Nanobody designs against Legionella RstA

The target was the Legionella transcriptional regulatory protein RstA, possibly a single domain of it: MKARIEALLRRPNLVNNQNQFHFGNFSINFSTKSVQLFDEEISISTSDFEMLALLVKNHDRLLSRDSIMYALSGHEYDGVDRGIDLKISRLRKALNDNNKKPYRIKTIHKKGYIFVSAAWE

The starting nanobody, numbered sequentially rather than by an antibody scheme, was: QVQLQESGGGLVQPGGSLRLSCAASGLTVSRNDVSWYRQAPGKERELVATTYAGGGVTQYADSVKGRFTISRDNAKNTVSLQMNSLKPEDTAVYYCNLRVITLYGSSDYWGQGTQVTVSS

Computed backbone of the complex, before any changes:
Amino acid sequence: MKARIEALLRRPNLVNNQNQFHFGNFSINFSTKSVQLFDEEISISTSDFEMLALLVKNHDRLLSRDSIMYALSGHEYDGVDRGIDLKISRLRKALNDNNKKPYRIKTIHKKGYIFVSAAWE
Amino acid sequence: QVQLQESGGGLVQPGGSLRLSCAASGLTVSRNDVSWYRQAPGKERELVATTYAGGGVTQYADSVKGRFTISRDNAKNTVSLQMNSLKPEDTAVYYCNLRVITLYGSSDYWGQGTQVTVSS
Repeated sequence: MKARIEALLRRPNLVNNQNQFHFGNFSINFSTKSVQLFDEEISISTSDFEMLALLVKNHDRLLSRDSIMYALSGHEYDGVDRGIDLKISRLRKALNDNNKKPYRIKTIHKKGYIFVSAAWE
Repeated sequence: QVQLQESGGGLVQPGGSLRLSCAASGLTVSRNDVSWYRQAPGKERELVATTYAGGGVTQYADSVKGRFTISRDNAKNTVSLQMNSLKPEDTAVYYCNLRVITLYGSSDYWGQGTQVTVSS
């Protein structure tokens, strides 16, 4: 792999250990499956945590609903997950992003969702 | 052992067309995001187009919208880039990228590239 490609793949603002991400007042620990907002732990189901982790690990990149479905399912039996929008709705409520114009987890009309790393002041 | 092989590059006059192809082995294009990037001499590699897993969603760089079309053939496990109305500024090495997204992280796989030259 060329050095320029490797540089593009690095995230200079994410310098914690490989199991944690911090964005402003948001933090997530993938090993303990914990989420904090303003130093208070956010209680969400394991299933919703997996969705959030997927979004965070791909922050600032569009994830299509099918890309999310294939990643979350990992399963051979169901290529369709009708619960993605419900999971996003629950995450928005838990992360105080459930107003008319969510800006932390944004919907890209007819395309998918994006976790906005800069929105967690 | 994931492998990506690009083909279809070449020399073409301004206004002409080329069709690039990316053949994948070791992973399926249908369940993964596949993109074309390009890199001109002295410039950074830039995203050109993406077809997302499942094939229902695509995105294009503004500089190629309306001229380029990304498509996939799941039976042949290939992704193609139809490039119409080519301009000298489209001259670059074009790279196929396959991105695998899992709960444990994401991995990118790259082909070796195919040269596109748009010149009189």

Every structure and binding effect described here was computed, not measured.

The first design made the binder edits Tyr52→Trp + Leu103→Ile. Tyr52, in CDR2, lay against target Leu62 and Ser64. Leu103, in CDR3, touched target Glu50 and Leu72 and hydrogen-bonded through its backbone to Lys57. The pair presumably made the binder inferior to the starting design, which remained the current lead. Trp52 kept its neighbors and added a hydrogen bond to the Leu62 backbone, while Ile103 traded Glu50 and Lys57 for His75. Either edit could have caused the loss.

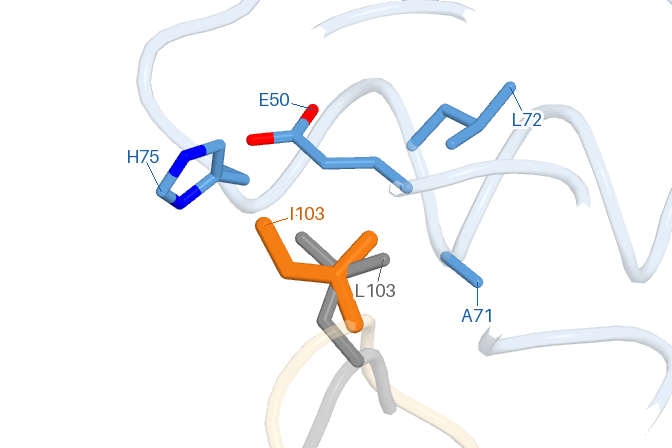
Leu103→Ile near target Glu50, Ala71, Leu72 and His75, with the old side chain gray, the new one orange and target residues blue. These views use one predicted model apiece and draw its polar contacts as dashes; the discussion ignores those that don't recur across predictions.

Asp33→Phe + Ser106→Leu replaced two hydrogen-bonding residues: Asp33 in CDR1 bonded to target Ser67, and Ser106 in CDR3 to target Asn58. Predicted binding strength seemed far lower than for the current lead. No reliable complex emerged. Neither greasy side chain could make those bonds, a plausible cause, though their effects were not separated.

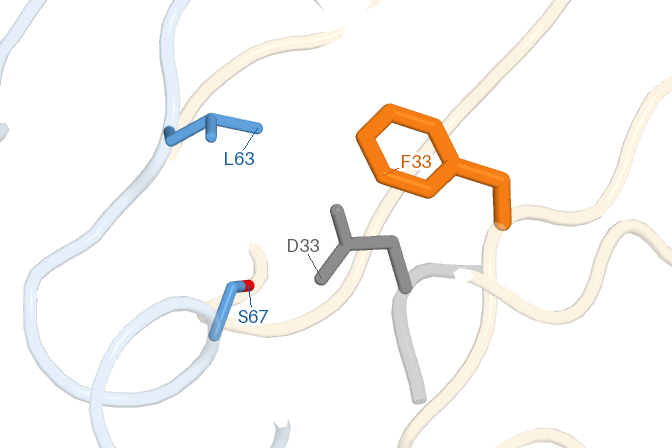
Asp33→Phe beside target Leu63 and Ser67.

Ile101→Trp enlarged a CDR3 residue that rested on target Leu54. According to the prediction, this variant bound much worse than the current lead. Its placement was uncertain, perhaps because the indole was too bulky for a spot that suited isoleucine.

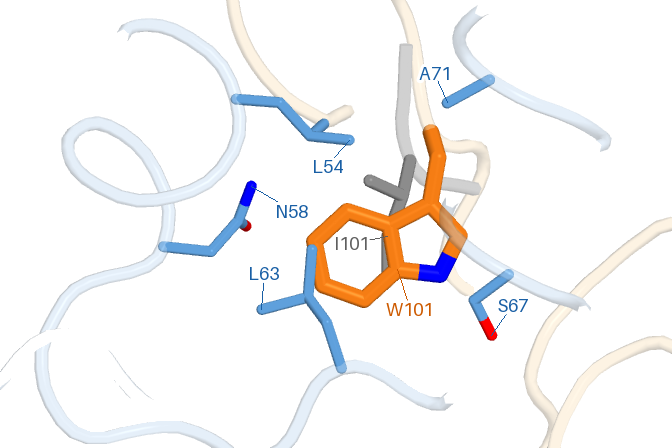
Ile101→Trp among target Leu54, Asn58, Leu63, Ser67 and Ala71.

Leu103→Asn put an amide where leucine had met target Glu50, Leu72 and Lys57. In a word, the predicted result was worse. Asn103 only grazed Leu54, Lys57, Ala71 and Leu72, suggesting that this largely nonpolar patch needed a hydrophobic partner.

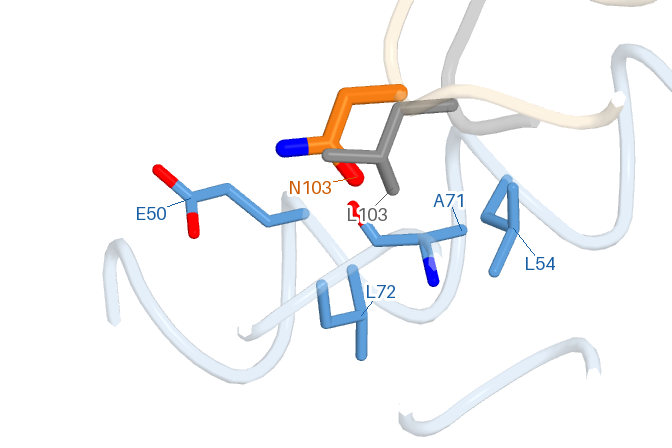
Leu103→Asn with target Glu50, Leu54, Ala71 and Leu72.

Arg99→Asp + Gly105→Trp changed two CDR3 residues. Arg99 hydrogen-bonded to target Asn58 and leaned on the like-charged Arg61, while Gly105 just brushed target Lys57. Carrying both edits, the binder was expected to attach far less firmly. The model could not place it with confidence. Aspartate may have been too short to replace arginine's contacts, or tryptophan may have distorted the loop.

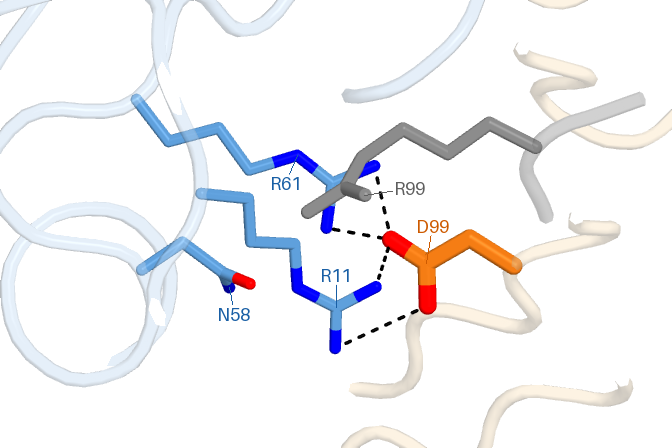
Arg99→Asp near target Arg11, Asn58 and Arg61.

Tyr52→Asn removed the ring lying against target Leu62 and Ser64. This presumably left the binder inferior to the current lead. Asn52 reached only Ser64, so the lost hydrophobic contact with Leu62 was the likely cost.

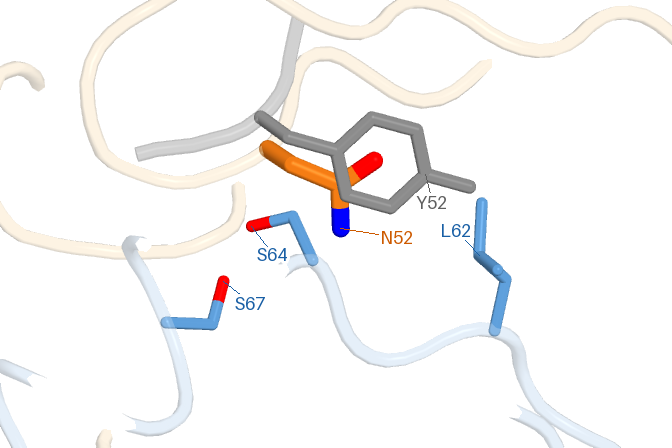
Tyr52→Asn beside target Leu62, Ser64 and Ser67.

Ala53→Gln lengthened a CDR2 residue nestled against target Ser67 and Tyr70. Modelled binding strength appeared far below that of the current lead. No dependable arrangement was found, probably because a space that fitted a methyl group could not take glutamine.

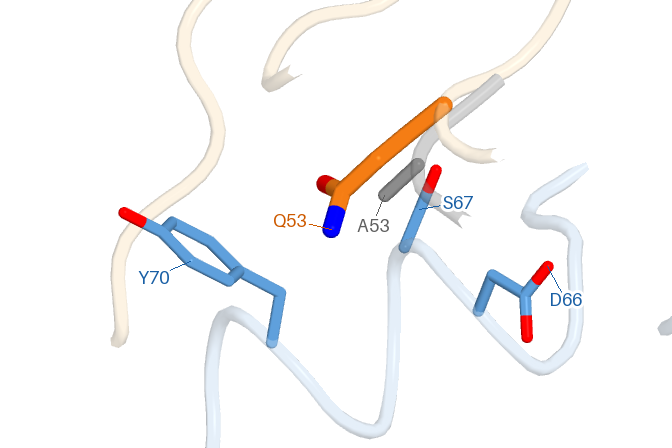
Ala53→Gln facing target Asp66, Ser67 and Tyr70.

Ala53→Thr + Gly54→Asn altered the same alanine and its CDR2 neighbor, which lightly touched target Asp66 and Tyr70. The prediction had this variant binding much worse than the current lead. The complex was again poorly defined. Crowding by threonine or the loss of glycine's flexibility could each have been responsible.

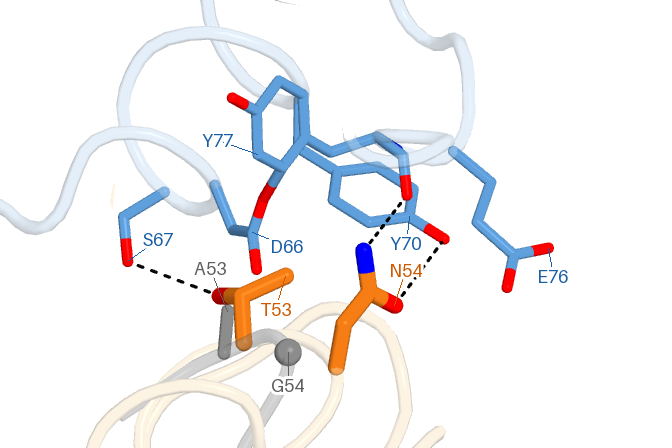
Ala53→Thr + Gly54→Asn near target Asp66, Ser67, Tyr70, Glu76 and Tyr77.

Arg31→Phe + Ala53→Phe placed rings at two positions touching target Tyr70, one in CDR1 and one in CDR2 that also met Ser67. The computed verdict, in short, was far worse. The binder shifted, with both rings on Tyr70 and Phe53 meeting Asp66 instead of Ser67. Binder Arg99 gained a hydrogen bond to the target Leu62 backbone, and binder Asp108 a salt bridge to target Arg61, without rescuing the design. As with the other replacements of Ala53, bulk there was a likely culprit.

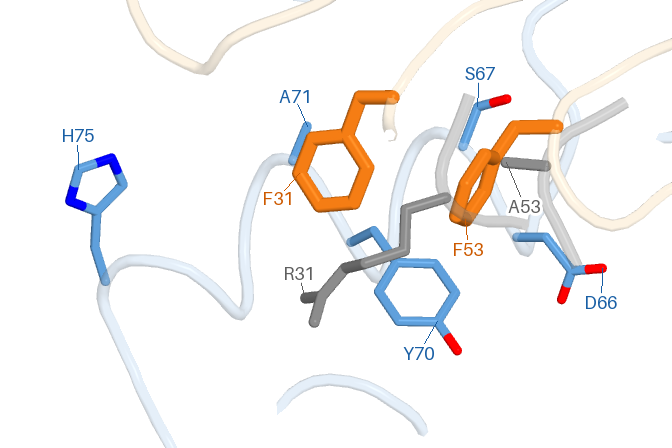
Arg31→Phe + Ala53→Phe with target Asp66, Ser67, Tyr70, Ala71 and His75.

Gln59→Asp added a charge at a CDR2 position that skimmed target Leu62 and Lys111. With it, the binder was predicted to attach about as firmly as the current lead, and the edit was not kept. Asp59 formed a salt bridge with Lys111, but binder Val57 lost contact with target Ser64. The two may have cancelled, and exposed salt bridges often add little.

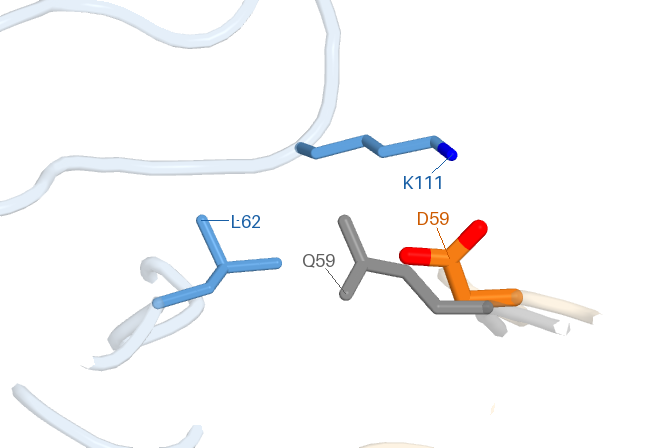
Gln59→Asp beside target Leu62 and Lys111.

Arg99→Tyr replaced the arginine that bonded to target Asn58 and sat against Arg61. For binding, this presumably made the design superior, and it became the current lead. Tyr99 preserved both contacts, and binder Asp33 gained a salt bridge to Arg61. Tyrosine probably helped by removing charge repulsion while retaining reach and hydrogen bonding.

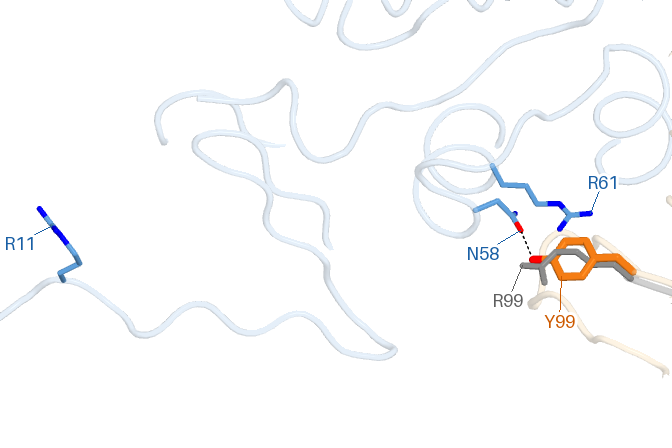
Arg99→Tyr near target Arg11, Asn58 and Arg61.

Arg31→Phe + Leu103→Ile came next. In the current lead, Arg31 touched target Tyr70 and hydrogen-bonded to the His75 backbone, while Leu103 touched target Glu50 and made its backbone bond to Lys57. Predicted binding strength seemed higher, and both edits were carried forward. Phe31 kept Tyr70 but lost the hydrogen bond; Ile103 kept Lys57 and exchanged Glu50 for Leu72. Better nonpolar contact may explain the gain, but neither edit was tested alone. Both had appeared in losing pairs, which evidently had not ruled them out.

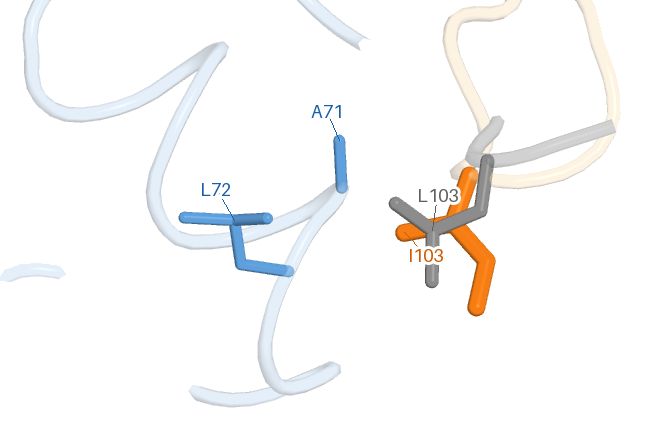
Leu103→Ile beside target Ala71 and Leu72, with the old binder laid onto the new pose.

Tyr52→Asp put an acid in place of the ring against target Leu62 and Ser64. According to the prediction, the variant bound far worse than the current lead. The binder moved, bringing Asp52 to target Leu9, binder Thr28 to Tyr70, and binder Phe31 to Asp66 and Tyr77. Binder Asp33, Ala53 and Val57 lost their respective contacts with Ser67, Tyr70 and Ser64. Tyr52 apparently anchored the orientation in a way a short, charged residue could not.

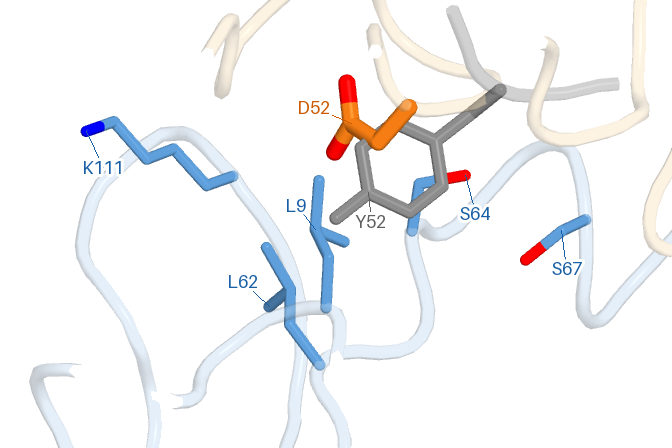
Tyr52→Asp with target Leu9, Leu62, Ser64, Ser67 and Lys111.

Asp108→Glu lengthened a CDR3 residue that had no consistent contact with the target. Summed up in a word, the prediction was better, and this design became the current lead. Glu108 hydrogen-bonded through its backbone to target Asn13 and rested against Val15. Binder Leu27, Tyr99 and Thr102 gained contacts with target Leu8, Val15 and Ile5 respectively, although Ile103 lost its bond to Lys57. Glutamate tolerates an extended backbone better than aspartate, which may have helped the loop lie along the target's N-terminal region.

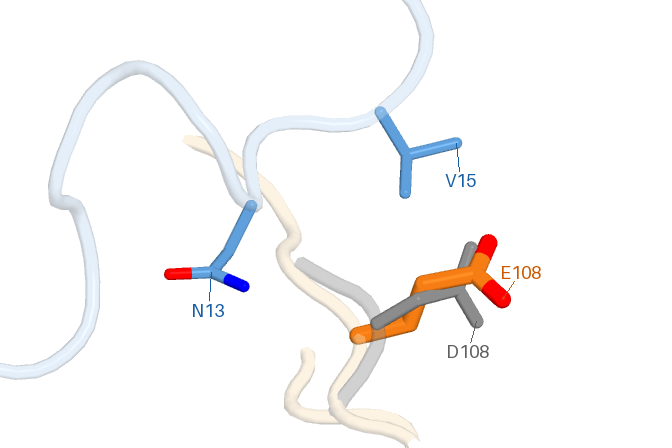
Asp108→Glu beside target Asn13 and Val15, with the old binder laid onto the new pose.

Gln59→Met + Glu108→Ile changed the glutamine that skimmed target Leu62 and Lys111 and the glutamate that met Asn13 and Val15. The binder was expected to attach with roughly equal firmness, so neither edit was kept. Met59 sat more closely against Leu62 and Lys111, and Ile108 reproduced glutamate's contacts. Unless the edits offset each other, backbone shape and contact with Val15 probably mattered more than charge at position 108.

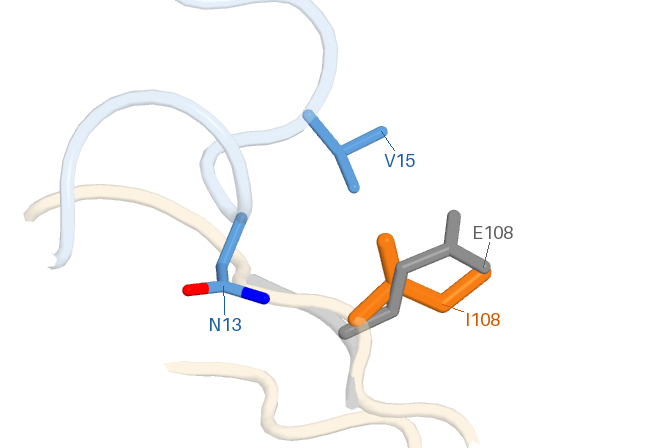
Glu108→Ile beside target Asn13 and Val15.

The best design overall carried Arg31→Phe + Arg99→Tyr + Leu103→Ile + Asp108→Glu. It was predicted to bind far better than the start, through a confidently modelled interface. Its sequence was: QVQLQESGGGLVQPGGSLRLSCAASGLTVSFNDVSWYRQAPGKERELVATTYAGGGVTQYADSVKGRFTISRDNAKNTVSLQMNSLKPEDTAVYYCNLYVITIYGSSEYWGQGTQVTVSS

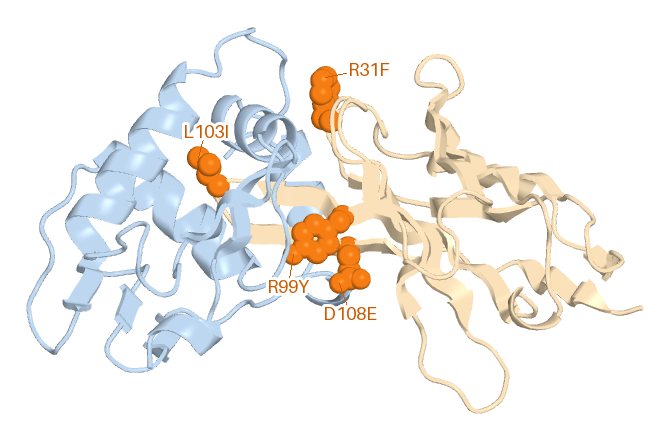
The final complex, with the target pale blue, the binder pale orange and side chains that differ from the start as orange spheres.

For this target, the predictions favored tyrosine at binder position 52 against Leu62 and Ser64, and a small alanine at 53 against Ser67 and Tyr70, with Phe31 also meeting Tyr70. In CDR3 they favored neutral, hydrogen-bonding Tyr99 by target Asn58 and Arg61, and medium-sized aliphatic residues at 101 and 103 over target Leu54, Ala71 and Leu72. Position 108 suited glutamate, and apparently isoleucine, with its backbone paired to target Asn13. Binder Asp33 and Ser106 seemed worth keeping for their polar bonds, though they were only changed together, while position 59 offered little. The predictions argued against extra bulk at 53 or 101, short polar residues at 52 or 103, and a positive charge beside target Arg61.